# Fitting a minibinder to a bacterial ArsR-type protein

The binder covered a largely helical surface of a bacterial HTH ArsR-type domain-containing protein, where the target's two ends form a hydrophobic face bordered by charged side chains. The 81-residue minibinder met it with two helices and a long acidic loop. All structures and outcomes here are unverified model predictions, not measurements.

Target sequence: MDTLQTIKALSNESRFKILEWLKHPEVHFDPQDHMPSKCDFQGGICVGSISEKTGLAQSVVSGYLVKLQKAGLLESHRAGQWTYYRRNEEGIQRFIEQLKEEL

Starting binder: SLTLSDIHKVAKGAKKAYKKIKKRLNGNGDDDEEEEEDEEDEDDDDDDDDDDDDDMTEEDEELLLRLARRRLRRLLRNNNG

The predicted pose of the binder on its target:
């Protein structure tokens, strides 16, 4: 994972809030916002629902989600015409451990 | 232990420090500014979406990374031995 890319992705308050909300999607989002249960992407929340919760335009939020995904903090899955995002917990943990080794 | 919340706080602080340094390096310019029309000035804490664009040079990136690493190292010394 690229340390600088991840630092830049985490420096924005709204992007960090998205990561925190996705840590407990069952608390922050309604059932209808979740990936259907028969899909193998548990915990995924669609872009429109994330945008609605931020209060920001969907185009802005979509760019935020792409930056978080490119940094390895989120992963995405497309089902039909909807794209869903969830935290990449393994990637997050690897980044934290990598960071502690670099310092 | 180190968490994403800790890293976010460090990243946010490093970005603020970076912006202050860049502002000084570009000179204060004593623009007679009044023109301010700028409604754009506010960006400086709009914070929320600015440096998503990466028009940073390699020197800028190195500066930001150095600032972030210094803050992280300080945080880790406070959190454990």
């Amino acid at each position: 994972m690229d340390t600088l890319q991840t630092i830049k992705a985490l420096s924005n308050e709204s992007r960090f809030k998205i990561l925190e909300w996705l840590k407990h999607p069952e608390v922050h989002f309604d059932p209808q916002d979740h990936m259907p249960s028969k899909c193998d992407f548990q915990g995924g929340i669609c872009v429109g629902s994330i945008s609605e919760k931020t209060g920001l335009a969907q185009s802005v939020v979509s760019g935020y989600l792409v930056k978080l995904q490119k940094a390895g903090l989120l992963e995405s899955h497309r089902a039909g015409q909807w794209t869903y995002y969830r935290r990449n917990e393994e990637g997050i943990q690897r980044f934290i451990e990598q960071l502690k080794e670099e310092l | 232990s180190l968490t994403l919340s800790d890293i976010h706080k460090v990243a946010k602080g490093a970005k603020k420090a970076y912006k202050k340094i860049k502002k000084r390096l570009n000179g204060n310019g004593d623009d007679d500014e009044e023109e301010e029309e700028d409604e754009e000035d506010e960006d400086d804490d709009d914070d929320d979406d600015d440096d998503d664009d990466d028009d940073m040079t390699e020197e800028d990136e190195e500066l930001l990374l150095r600032l972030a690493r210094r803050r992280l190292r300080r945080l880790l010394r406070n959190n454990n031995g």

Each candidate was compared with the parent sequence, the best design up to that point. Changes always refer to binder positions and came in groups, so their individual roles are inferences.

## Around target I7 and S11

The first candidate changed K to M at position 15, D to N at position 30 and L to F at position 64, and was predicted to be beneficial. In the second helix, F64 kept the leucine's contacts with target L4 and K8 and also reached target I7, suggesting that the larger ring filled this hydrophobic patch better. M15 lay against target S11 as lysine had, while loop position 30 stayed unengaged. This became the parent sequence.

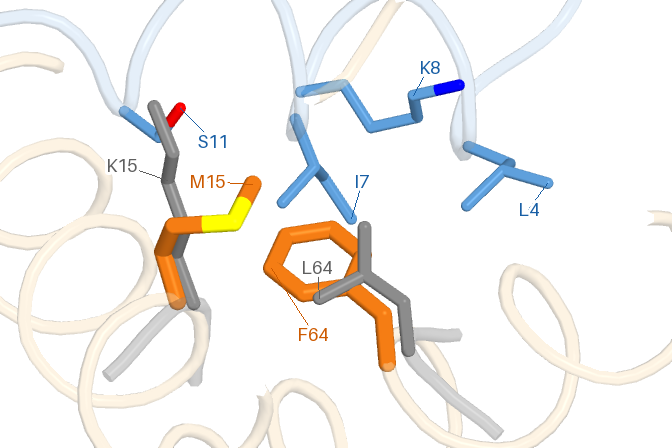
Binder changes L to F at position 64 and K to M at position 15 near target L4, I7, K8 and S11, with old side chains gray, new ones orange and target residues blue. Each close-up shows one of several predicted models, with close polar atoms joined by dashes; only those that persist from model to model count as bonds in the text.

Changing A to Y at position 11, D to Q at position 51 and E to D at position 61 was predicted to be strongly deleterious. In the first helix, alanine had nestled against target I7 and S11; tyrosine, perhaps too bulky, kept only I7. Uncharged Q51 lost the loop's salt bridges to target R15 and K67. The shorter D61 still paired with target K8 but no longer reached target L4 or Q5.

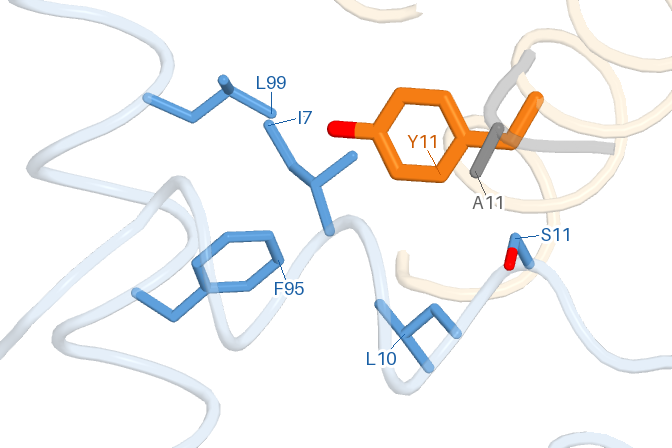
A to Y at binder position 11, near target I7, L10 and S11.

A strongly deleterious effect was predicted for A to Y at position 11 with K to L at position 12 and M to L at position 15. Tyrosine again lost target S11, L12 could not replace lysine's salt bridge to target E13, and L15 left S11. Binder I7 also lost target L10, as in the previous candidate, hinting that the tyrosine disturbed nearby packing.

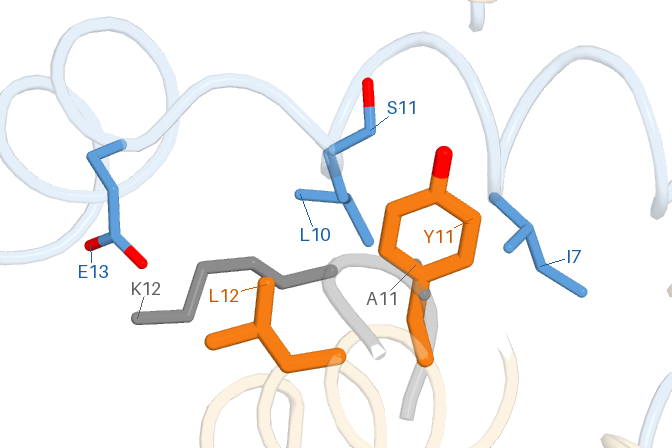
A to Y at binder position 11 and K to L at position 12, near target I7, S11 and E13.

The next candidate combined M to K at position 15, D to E at position 43 and D to G at position 55, and was predicted to be neutral. The restored lysine touched target S11 as methionine had and added hydrogen bonding, while neither loop position engaged the target before or after. Methionine thus seemed dispensable, pointing to F64 as the likelier source of the earlier gain. The parent sequence was kept.

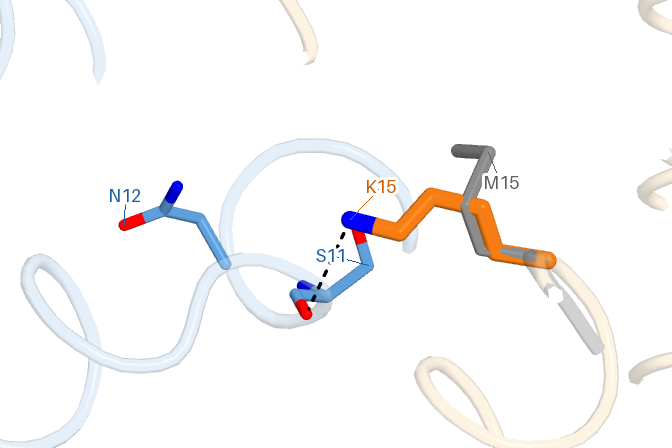
M to K at binder position 15, beside target S11 and N12.

## The target's terminal helices

Together, S to M at position 5, R to K at position 69 and R to S at position 73 were predicted to be neutral. M5 settled against target F16, which serine had only grazed, while S73 gave up most of arginine's contact with target L103. K69, still long and positive, preserved both the salt bridge to target E102 and contact with L103. The small gain and loss may have cancelled, and nothing was carried forward.

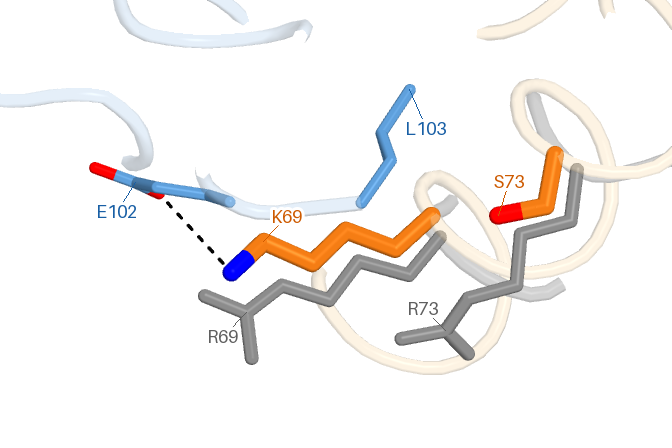
R to K at binder position 69 and R to S at position 73, beside target E102 and L103.

The combination of L to Y at position 2, D to L at position 54 and E to R at position 61 was predicted to be highly deleterious. The binder shifted, with Y2 trading target I96 for L99 and L103 while keeping K100. L54 lost the salt bridge to target K67, and R61 lost target Q5 and K8. Placing a positive charge beside that lysine was probably unfavorable.

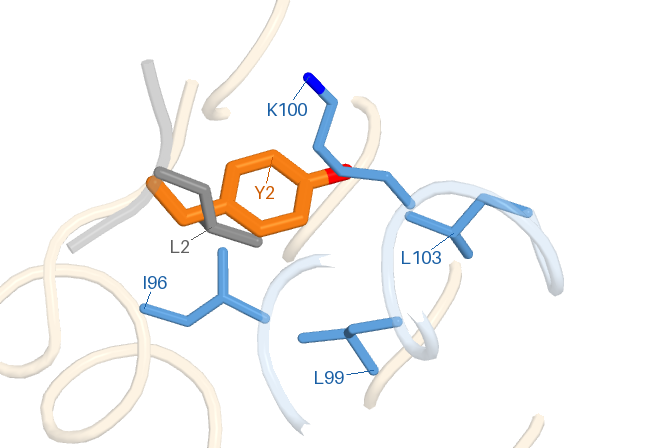
L to Y at binder position 2, near target I96, L99, K100 and L103.

For D to E at position 51, E to I at position 61 and A to K at position 68, the prediction was strongly deleterious. Despite keeping its charge, E51 lost target R15 and K67, so side-chain length may matter there. I61 touched target L4 and K8 but could form neither glutamate's salt bridge nor its hydrogen bond. K68 found no partner where alanine had brushed target I7.

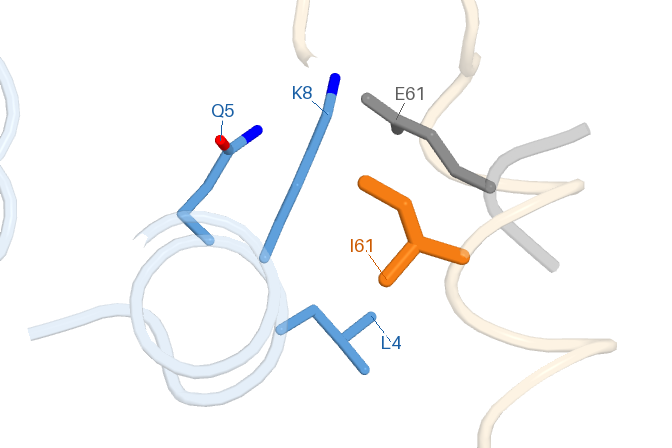
E to I at binder position 61, near target L4, Q5 and K8.

A candidate carrying A to K at position 11, D to A at position 48 and E to I at position 61 was predicted to be severely deleterious. The model could not place it reliably, so its contacts were unknown. D48 had only skimmed target N12, making likelier causes the long, charged lysine beside target I7 and the missing acid opposite target K8.

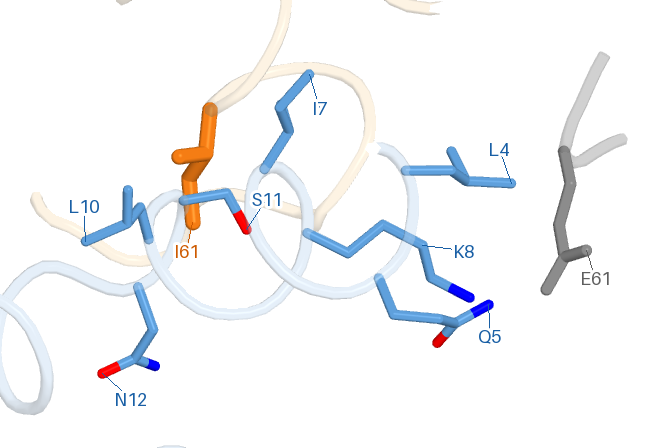
E to I at binder position 61, overlaid on the parent's pose near target L4, Q5 and K8.

## Target E13 and the acidic loop

Substituting H to Y at position 8, D to H at position 48 and E to V at position 61 was predicted to be deleterious. In the first helix, histidine had hydrogen-bonded to target E13 and the backbone of target L10. Tyrosine still rested on target E13 and F16 without those bonds, suggesting that a ring alone was insufficient. V61 retained only nonpolar contact with target K8, and H48 made no lasting contact.

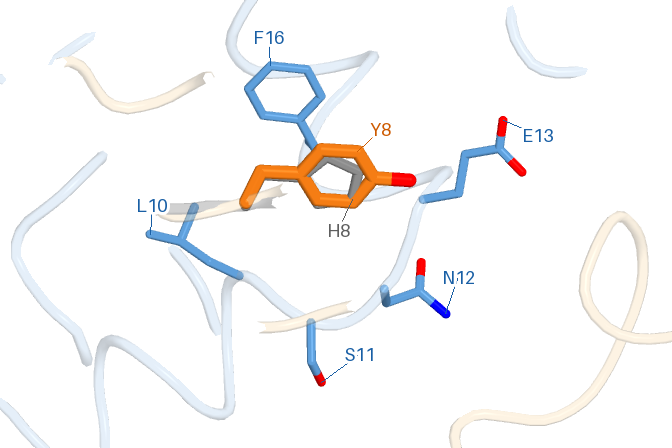
H to Y at binder position 8, near target L10, E13 and F16.

The changes H to L at position 8, A to N at position 11 and D to H at position 46 were predicted to be strongly deleterious. L8 touched target L10 and F16 without hydrogen bonding. N11 bonded to the backbone of target I7 and L10, but the binder shifted and its K12 lost target E13. H46 removed a negative charge near E13, yet any benefit was apparently outweighed.

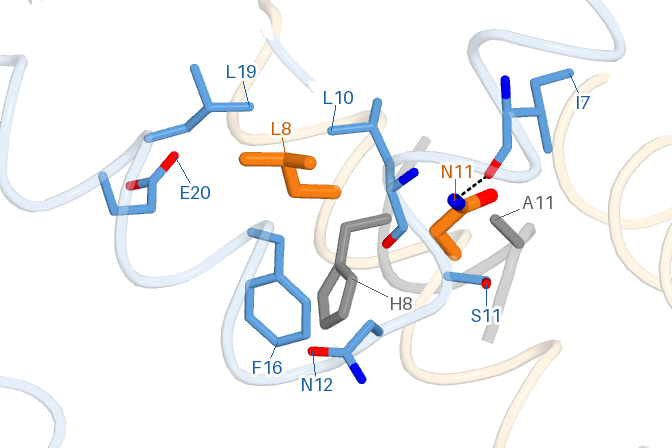
H to L at binder position 8 and A to N at position 11, near target I7, L10, S11 and F16.

With D to P at position 46, D to L at position 48 and L to D at position 65, the candidate was predicted to be beneficial. Neither new loop residue held the target, but removing aspartates may have eased repulsion near target E13. In the second helix, D65 touched target L4 as leucine had. Elsewhere, binder L4 gained target I96 and binder R69 hydrogen-bonded to target T3, though the contacts did not single out a cause. This became the parent sequence.

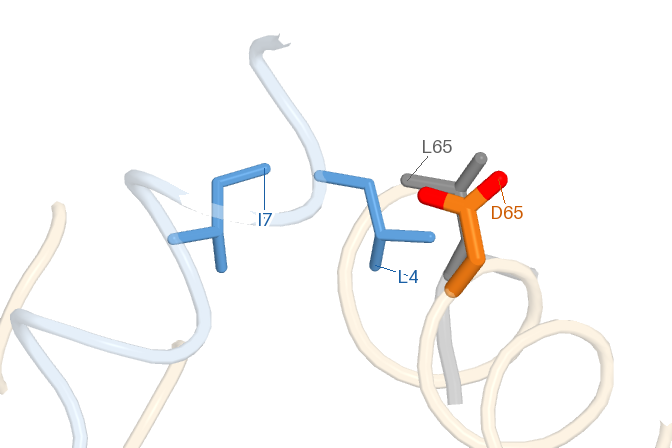
L to D at binder position 65, beside target L4 and I7.

## The hydrophobic face around target L10 and F95

A severely deleterious result was predicted for L to A at position 4, K to A at position 12 and F to Q at position 64. No dependable binding position emerged. In the parent sequence, binder L4 had rested among target L10, I92, F95 and I96, a cluster alanine was probably too small to fill. The candidate also lacked the lysine facing target E13 and the ring covering target I7.

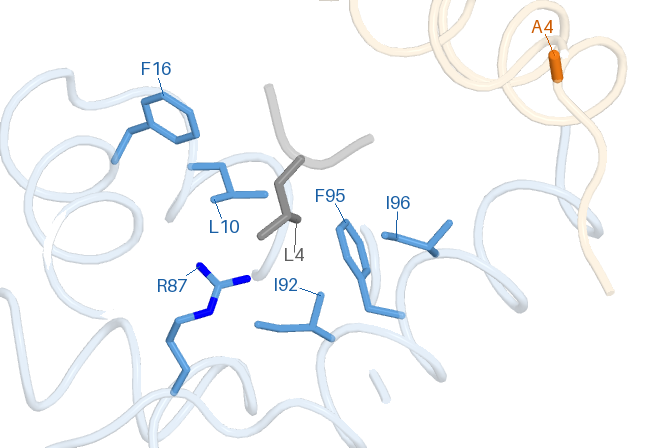
L to A at binder position 4, overlaid on the parent's pose near target L10, I92, F95 and I96.

Another candidate joined L to Y at position 2, H to I at position 8 and K to S at position 12, and was predicted to be deleterious. Y2 kept target K100 but lost L99. I8 lay against target L10 and F16 without histidine's hydrogen bonds, and the short, uncharged S12 formed no salt bridge. Target E13 was thereby deprived of its polar partners, a plausible cost.

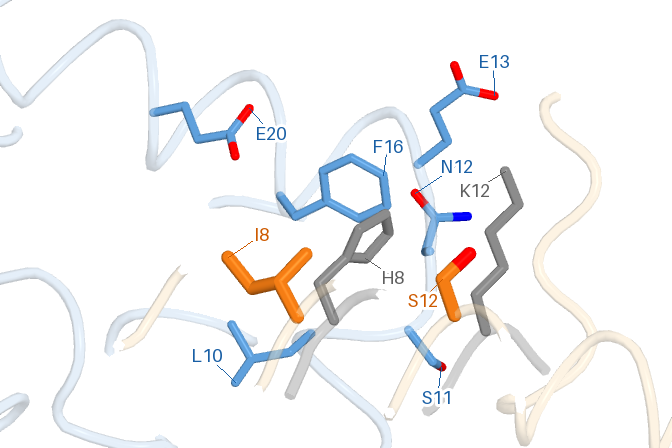
H to I at binder position 8 and K to S at position 12, near target L10, E13 and F16.

Introducing L to R at position 2, I to E at position 7 and A to R at position 68 was predicted to be severely deleterious. The model found no convincing arrangement for the complex. Each change put charge against a largely nonpolar surface, most obviously at binder position 7, where isoleucine had contacted target L10, F95 and L99. Burying a carboxylate there would likely be costly.

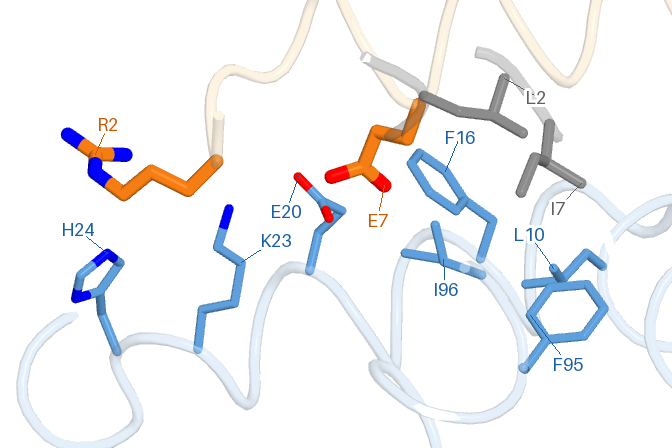
I to E at binder position 7 and L to R at position 2, overlaid on the parent's pose with target L10, F16, F95 and I96.

The set of L to V at position 4, K to R at position 12 and F to I at position 64 was predicted to be strongly deleterious. V4 touched target L10 and F16 but lost I92, F95 and I96, while I64 lost target I7 and only grazed target L4 and K8. R12 maintained the salt bridge to target E13, so the smaller, beta-branched hydrophobic residues were the likelier problem.

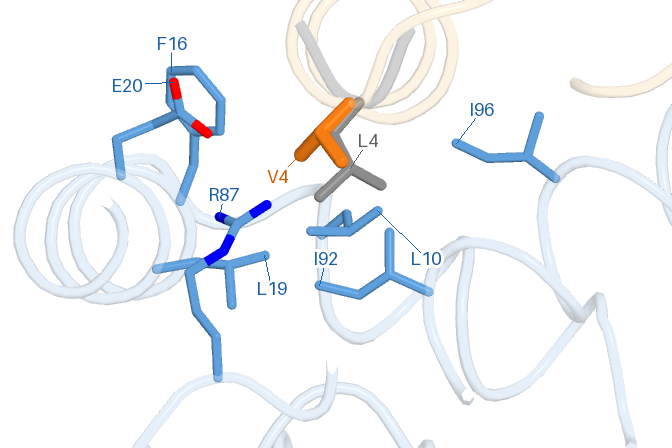
L to V at binder position 4, near target L10, F16, I92 and I96.

Changing M to I at position 15, P to D at position 46 and F to L at position 64 was predicted to be deleterious. I15 only brushed target S11, and D46, like proline, had no stable partner. L64 kept target L4 and K8 but lost I7, while binder L4 lost target F95 and I96. This reversal again suggested that the ring helped seat both helices.

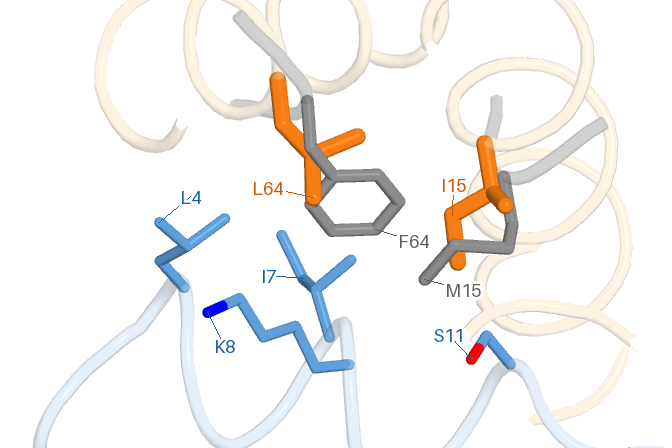
F to L at binder position 64 and M to I at position 15, near target L4, I7, K8 and S11.

## The interface as a whole

The best design, predicted to improve on the start with a confidently modelled interface, carried M15, N30, P46, L48, F64 and D65.

Final binder: SLTLSDIHKVAKGAMKAYKKIKKRLNGNGNDDEEEEEDEEDEDDDPDLDDDDDDDMTEEDEELFDRLARRRLRRLLRNNNG

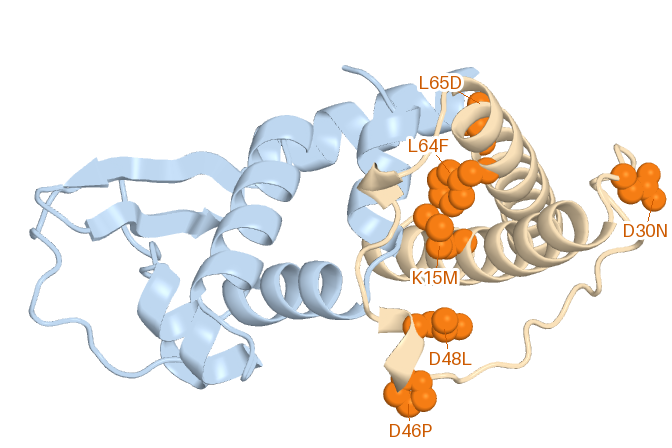
The final complex, with the target pale blue, the binder pale orange and side chains differing from the start as orange spheres.

The predictions favored a hydrophobic center: binder L4 and I7 against target L10 and F95, aromatic F64 over target L4, I7 and K8, and a small alanine at binder position 11. Binder L2, L72 and L76 extended this coverage along the target's C-terminal end.

Around that center, they favored specific polar partners: binder H8 and a positive residue at position 12 for target E13, binder E61 for target Q5 and K8, and loop aspartates at 51, 53 and 54 for target R15 and K67. Binder position 69 accepted lysine or arginine opposite target E102, and position 15 accepted lysine or methionine.

Although no change was tested alone, the predictions argued against enlarging binder position 11, shrinking 4 or 64, charging 7, or replacing H8, D51 or E61, even with similar residues.